# Side-chain changes in a minibinder against a BTB domain-containing protein

The target was a BTB domain-containing protein from Arthrodermataceae.

Target sequence: MHGSSENRMDEFSGNLISIRSGDTSFHIHEGLIKESATLLHSLWRKKETNGDTYSFSIPKEYSDAIQFYVNWIYRRTIPCVDSEQQMRNEWAILAKAYTVGKRFGDIDFQNAIINHVIERAKQRFNGNQILPNAETIQFTYEHAKECSKFKVLLVDLYASRAIRGYFCKTASSKYPKLFLIDVLSAVADMQHTGRASPTEGRTMDTCIRFHQHPQGNKCC

Starting binder sequence: SVPLSELRPGEPPERTVVFLGLAYAIVLIPLGSRVLSAAPVPDDPDLAEVVYRTPAGEVRARRARILR

Here is the predicted structure of the unmutated complex.
């Protein structure tokens, strides 16, 4: 009998995959992640084949990032609160969410995170732009292989938008040295070429520069 | 019919987030439980019924408000 229930293609029926982070568990329909989160789905299939109850654990500091991801796969939105304090808190969650997307193999989520950061960086509160904070930059550089395009975006945003207050006398203790070098290099390139940041221009330019493109395909 | 049940003494809780399409529910169920299903209560569209199996193998249900 070759009877597996593989043809449960209804997006809200079938098996639930469990992700635990700290004291919270998230239960996700397999049908929603089969093709979008290929690495997570592969891990689940290995456990199910071995008769194990699948429970993927990730450190509790990623709990908010998992919430963002689960919200994404069901609603196709990234949470956004129009508050200066929430925006400041959000940056680190977005960097962690980007690594969640990488670890789960969800390219569309990674690209959606990129687009969200670009749009949030344009917002002003009392006339001031709020750029990703030092915590976010430190995390990104500690996880550079998982955050490669996110890192490129942070450098571009700082090179094109940061004012002197972001580079106070204590910058060497706030930011990774390599980040400061990358920003200086980007500023020098912009001055040499006269080109504006892609984040100030067309959506195609941001796609080329900051999105993940599986097999070389352009996603825009 | 699956019996409605609250957490029992000695059962450590786990905060459990379950989506029902575009809406979701948050329930406290015993740590290590497996969620089997979640669906709106037919007579009360503001409630979800979450069916789960405990680590001991018992099947129970709990209701929670549907959130959007």
């Amino acid at each position: 009998m070759h009877g597996s229930s593989e043809n449960r293609m209804d997006e809200f029926s079938g098996n639930l995959i469990s992700i635990r982070s700290g004291d919270t568990s998230f239960h996700i329909h397999e049908g929603l992640i089969k093709e979008s989160a290929t690495l997570l789905h592969s891990l689940w299939r290995k456990k199910e084949t071995n008769g194990d109850t699948y429970s993927f654990s990730i450190p509790k500091e990623y709990s908010d990032a998992i919430q963002f991801y689960v919200n994404w796969i069901y609603r196709r939105t990234i949470p956004c609160v129009d508050s200066e304090q929430q925006m400041r808190n959000e940056w680190a969650i977005l960097a962690k969410a980007y690594t969640v997307g990488k670890r789960f193999g969800d390219i569309d989520f990674q690209n959606a995170i990129i687009n969200h950061v670009i749009e949030r960086a344009k917002q002003r509160f009392n006339g001031n732009q709020i750029l990703p904070n030092a915590e976010t930059i430190q995390f990104t550089y500690e996880h550079a292989k998982e955050c490669s395009k996110f890192k490129v975006l942070l450098v571009d945003l700082y090179a094109s938008r940061a004012i002197r207050g972001y580079f106070c006398k204590t910058a060497s203790s706030k930011y990774p040295k390599l980040f400061l070098i990358d920003v200086l290099s980007a500023v020098a390139d912009m001055q040499h070429t006269g080109r504006a940041s892609p984040t100030e221009g067309r959506t195609m330019d941001t796609c080329i520069r900051f999105h993940q493109h599986p097999q070389g395909n352009k996603c825009c | 019919s699956v019996p409605l049940s609250e957490l029992r003494p000695g059962e450590p809780p786990e905060r459990t987030v379950v989506f029902l399409g575009l809406a979701y529910a948050i329930v406290l169920i015993p740590l290590g439980s497996r969620v089997l299903s979640a669906a709106p209560v037919p007579d009360d569209p503001d409630l979800a019924e979450v069916v789960y199996r405990t680590p001991a193998g018992e099947v129970r249900a709990r209701r929670a408000r549907i959130l959007r």

All structures and binding effects described here were predicted by computation, and none was measured.

## 1. V18→K

The predicted effect of V18→K was highly unfavorable for binding. In the parent, here the starting design, V18 lay in the binder's first strand and rested against target H27. With lysine, no binding arrangement could be assigned with confidence. A long, charged side chain probably made a poor substitute for a compact, nonpolar one against the histidine ring.

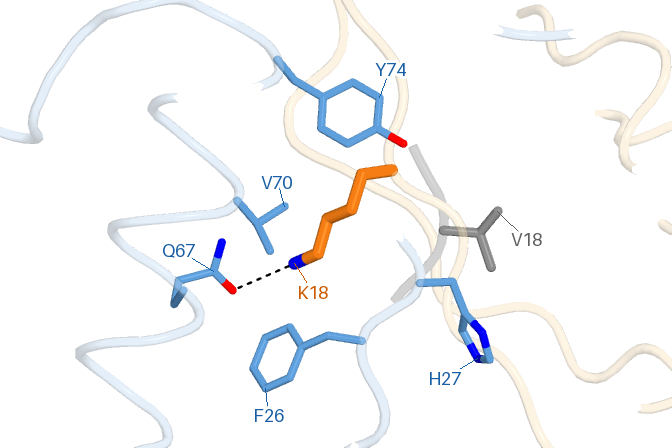
V18→K, with the old side chain in gray, the new one in orange, and target F26, H27, Q67, V70 and Y74 in blue. In every panel, a dashed line is a polar contact in that particular model; the description keeps to bonds found in a majority of the models.

## 2. F19→W

By the model's reckoning, the F19→W variant was a stronger binder than the parent. F19, also in the first strand, had contacted target V70 and Y74. Tryptophan kept both and added N71 and R75, suggesting that its larger ring system covered this helical surface more fully. The variant became the parent.

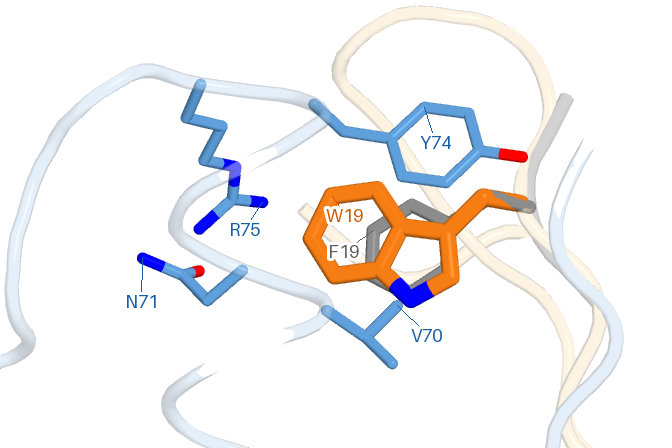
F19→W beside target V70, N71, Y74 and R75.

## 3. T16→M

Between the parent and the T16→M variant, the better predicted binder was the parent. First-strand T16 had hydrogen-bonded to target S25 and lain against H27. Methionine kept only the H27 contact, while binder E14 gained a hydrogen bond to S25. The loss of a small polar group at position 16 may have been the cost, and threonine was retained.

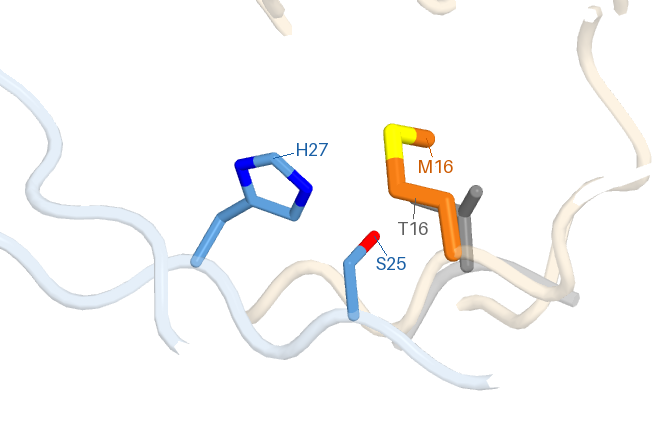
T16→M with target S25 and H27.

## 4. P40→R

Bearing P40→R, the binder was predicted to bind more strongly. Neither residue at this third-strand position made steady contact with the target. Elsewhere, the hydrogen bond to target S25 passed from binder T16 to E14, while binder L22 and V35 lost their packing against target R75 and L16, respectively. These contacts did not explain the gain. The change was carried forward with W19.

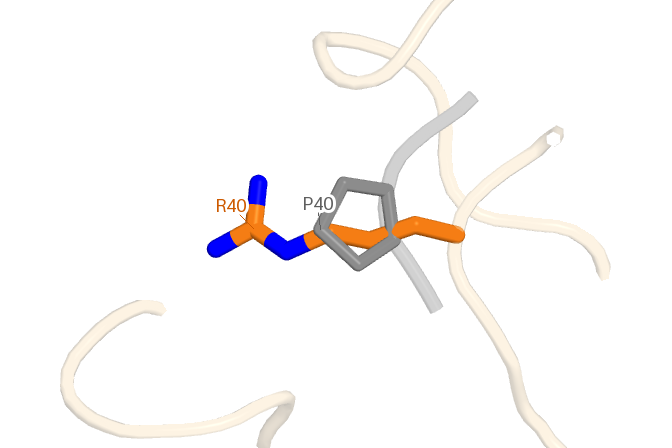
P40→R, with no target residue near enough to be drawn.

## 5. T16→V

The change T16→V was computed to be very unfavorable. The binder shifted, and residue 16 left target H27 to graze S55, F56 and S57. Binder R15 lost its hydrogen bond to target T24, and binder E14 and R34 lost their packing against target S25 and Y54, respectively. Valine resembles threonine in shape but lacks its hydroxyl, so polarity may have mattered, although T16 had no hydrogen bond to the target in this parent.

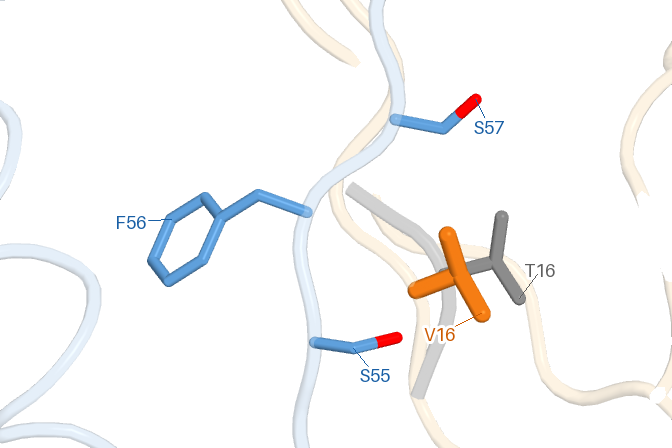
T16→V near target S55, F56 and S57, with the parent overlaid on the new pose.

## 6. T16→N

The model rated the T16→N variant a stronger binder than the parent. Asparagine preserved the packing against target H27 and added a hydrogen bond to it. Binder L22 regained its packing against target R75, while binder E14 stopped packing against target S25. Taken with methionine and valine, the result suggested a preference for a small, hydrogen-bonding side chain. N16 joined W19 and R40 in the parent.

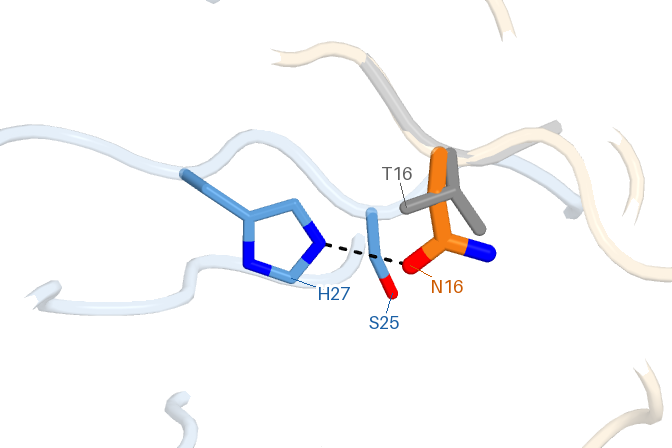
T16→N beside target S25 and H27.

## 7. V17→N

Of the parent and the V17→N variant, the parent was expected to bind far better. V17 had formed backbone hydrogen bonds with target S25 and H27, as neighboring strands of a sheet do, with its side chain against F26. The variant could not be placed reliably. Asparagine is polar and favors strands less than valine does, so it may have undermined both packing and pairing.

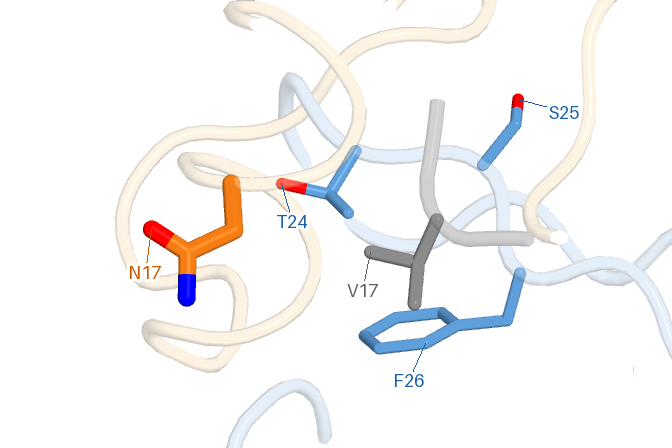
V17→N overlaid on the parent's pose, with target T24, S25 and F26.

## 8. W19→F

With the reversion W19→F, the binder was modelled as binding less strongly. Phenylalanine still reached target V70, Y74 and R75, but lost N71. This agreed with the earlier comparison of the two rings and again pointed to the value of a broader aromatic surface. Tryptophan stayed.

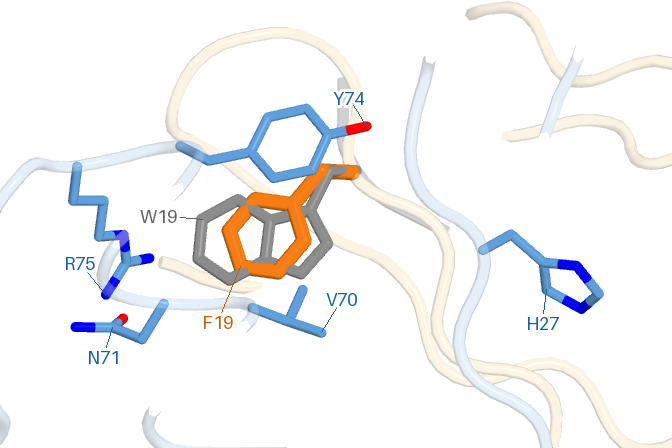
W19→F with target H27, V70, N71, Y74 and R75.

## 9. G21→Q

For G21→Q, the computed effect on binding was strongly adverse. G21, in the loop after the binder's first strand, had only brushed target F12 and Y74, yet glutamine left the complex without a dependable predicted structure. The loop may have lacked room for a side chain, or needed a backbone conformation that glycine adopts most easily.

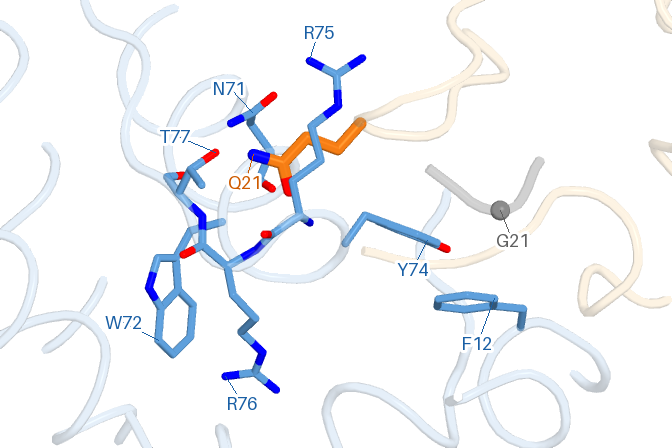
G21→Q overlaid on the parent's pose, near target residues including F12, Y74 and R75.

## 10. R15→P

According to the model, R15→P gave a far weaker binder than the parent. First-strand R15 had paired through its backbone with target D23 and S25, and had both hydrogen-bonded to and rested on T24. Proline lay elsewhere, against target E48, D52 and Y54, with a backbone bond to S55. It lacks both an amide hydrogen and arginine's long side chain, and either loss could have upset the original pairing.

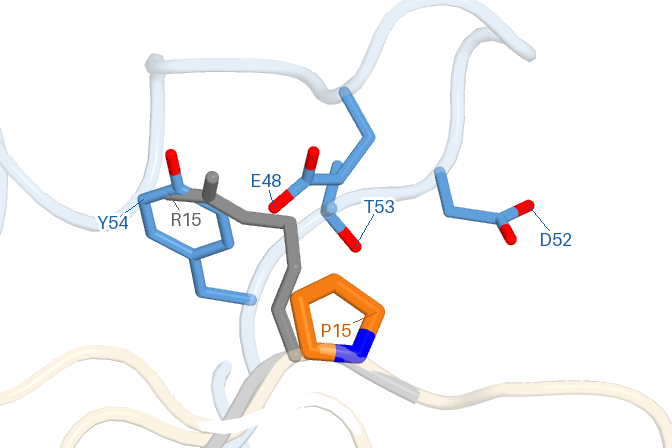
R15→P near target E48, D52, T53 and Y54, with the parent overlaid on the new pose.

## 11. L22→D

When the L22→D variant was compared with the parent, the prediction favored the parent by a wide margin. Loop residue L22 had lain against target R75 and bonded to it through the backbone. Although aspartate might have paired with that arginine, the binder moved, placing D22 against target E146. Leucine's nonpolar bulk apparently suited the site better than a complementary charge.

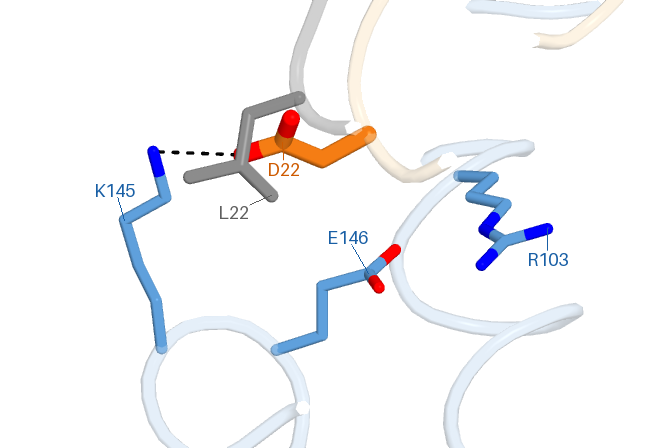
L22→D near target R103, K145 and E146, with the parent overlaid on the new pose.

## 12. E14→A

Carrying E14→A, the binder had about the same predicted affinity. First-strand E14 had formed a salt bridge with target R20 and a hydrogen bond with S25, whereas alanine only skimmed D23. Those polar contacts seemed to contribute little overall, perhaps because water competed for them. The parent was kept.

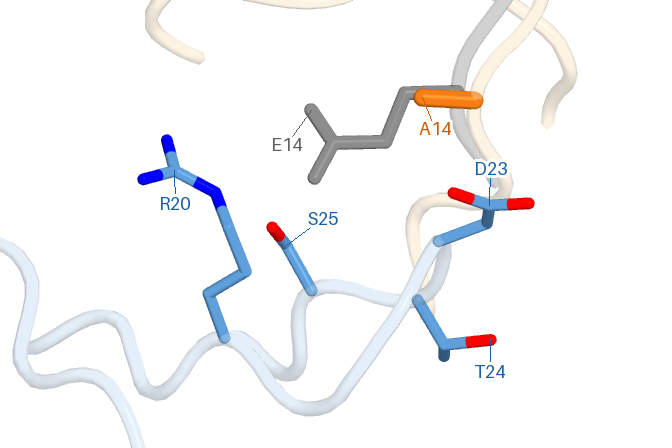
E14→A with target R20, D23, T24 and S25.

## 13. G21→D

The modelled effect of G21→D was markedly unfavorable. The binder adopted another pose, exchanging glycine's light contacts with target F12 and Y74 for an aspartate close to the like-charged target E146. Since neutral glutamine had also fared badly, the loss of glycine was a likelier cause than charge alone.

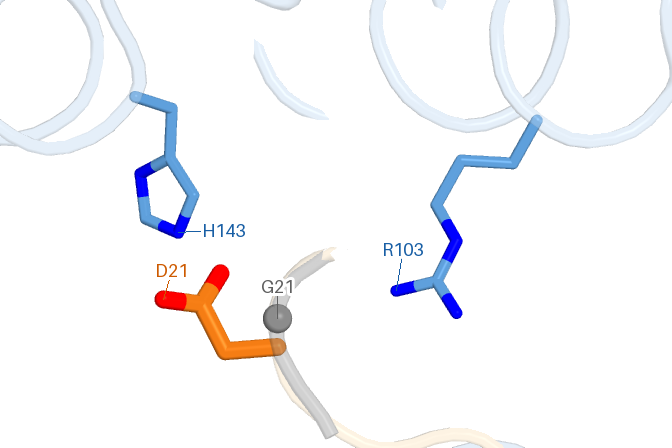
G21→D near target R103 and H143, with the parent overlaid on the new pose.

## 14. R15→E

By the model's estimate, the R15→E variant bound much more weakly than the parent. In a different pose, E15 made backbone bonds with target T53 and S55, contacted Y54 and approached the negatively charged D52. Unlike proline, glutamate retains its amide hydrogen, so arginine's side chain probably helped to secure the original placement at target T24.

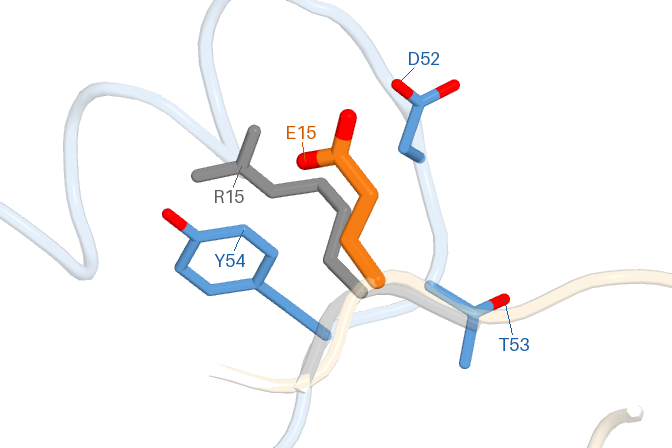
R15→E near target D52, T53 and Y54, with the parent overlaid on the new pose.

## 15. R34→E

Of the R34→E variant and the parent, the better predicted binder was by far the parent. R34, in the binder's third strand, had lain against target Y54, whereas E34 met target G22 in a rearranged complex. Arginine can interact favorably with an aromatic ring, a role that the shorter, negative glutamate was unlikely to fill.

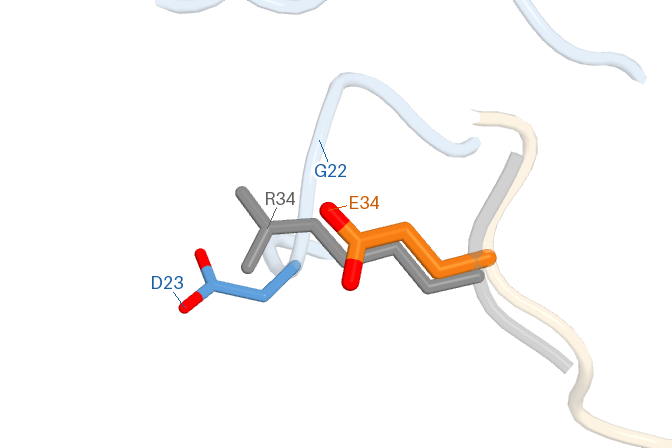
R34→E near target G22 and D23, with the parent overlaid on the new pose.

## 16. E14→V

With E14→V, the binder was expected to bind far less strongly. The pose changed, and residue 14 exchanged its bonds to target R20 and S25 for a glancing contact with S55. Alanine had given up the same bonds without evident cost, so their loss did not explain the result. Valine's branched shape may have been responsible.

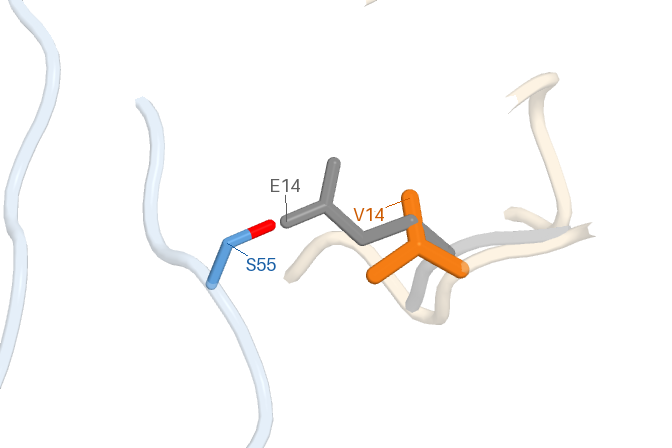
E14→V near target S55, with the parent overlaid on the new pose.

## 17. Y24→I

The change Y24→I had a large, unfavorable predicted effect. Y24, in the binder's second strand, had made only marginal contact with target R75, and isoleucine made no lasting contact with the target. Binder R68 also lost its backbone hydrogen bond to R75. The tyrosine may therefore have acted indirectly, by supporting nearby parts of the binder.

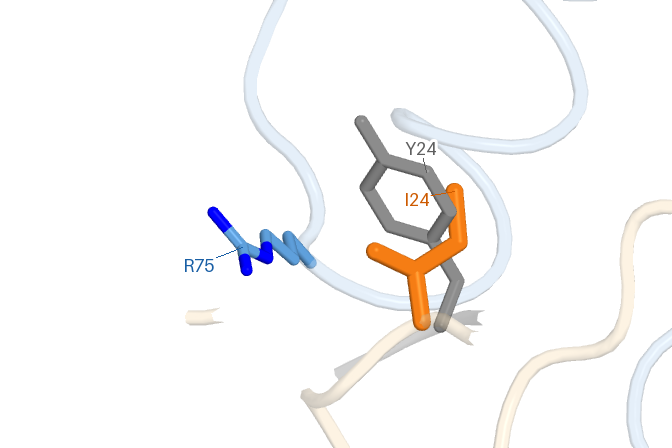
Y24→I with target R75.

## 18. R34→F

The model judged the R34→F variant a much weaker binder than the parent. Whereas R34 had rested on target Y54, the variant yielded no trustworthy placement. As neither an aromatic ring nor glutamate could replace it, arginine's positive charge or flexible reach probably mattered.

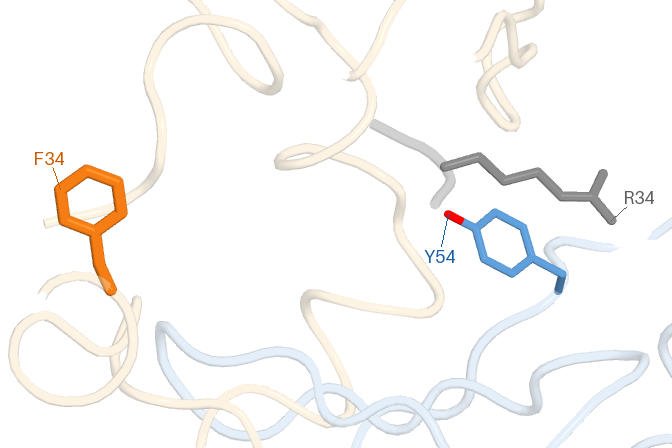
R34→F overlaid on the parent's pose, with target Y54.

## The best design and the target's preferences

The best design was variant 6, which combined T16→N, F19→W and P40→R. It was predicted to bind far better than the starting design, and its interface was modelled with confidence.

Final sequence: SVPLSELRPGEPPERNVVWLGLAYAIVLIPLGSRVLSAARVPDDPDLAEVVYRTPAGEVRARRARILR

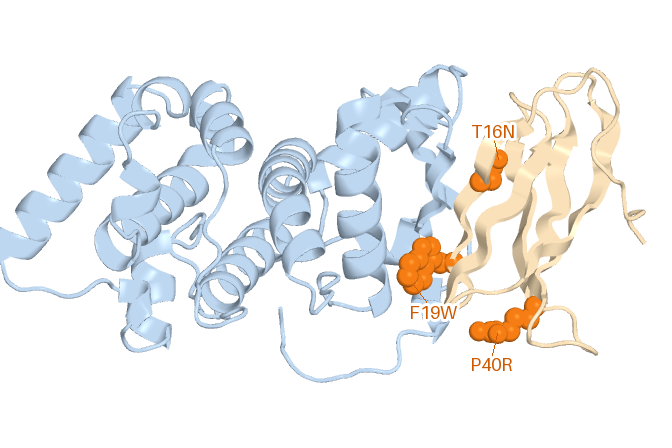
The whole final complex, with the target in pale blue, the binder in pale orange and the side chains that differ from the start as orange spheres.

The predictions favored a binder whose first strand paired, through the backbone of positions 15 and 17, with target D23, S25 and H27. Along this strand they preferred arginine at 15 against target T24, a small polar residue at 16 (best of those tried, asparagine bonding to target H27), and compact, nonpolar valines at 17 and 18 against target F26 and H27. At 19, the broad ring of tryptophan best covered target V70, N71, Y74 and R75.

Beyond that strand, they favored glycine at binder position 21, leucine at 22 against target R75, tyrosine at 24, and arginine at 34 against target Y54. Arginine at 40 helped without steady target contact. Binder V35 and R68 completed the interface but were not varied.

The predictions argued against charged or polar replacements for the valines at 17 and 18, nonpolar residues at 16, proline at 15, and acidic residues at 15, 21, 22 or 34. They also disfavored glutamine at 21, isoleucine at 24 and phenylalanine at 34. Position 14 accepted alanine but not valine, and its salt bridge appeared to matter less than the glycine and tyrosine that scarcely met the target.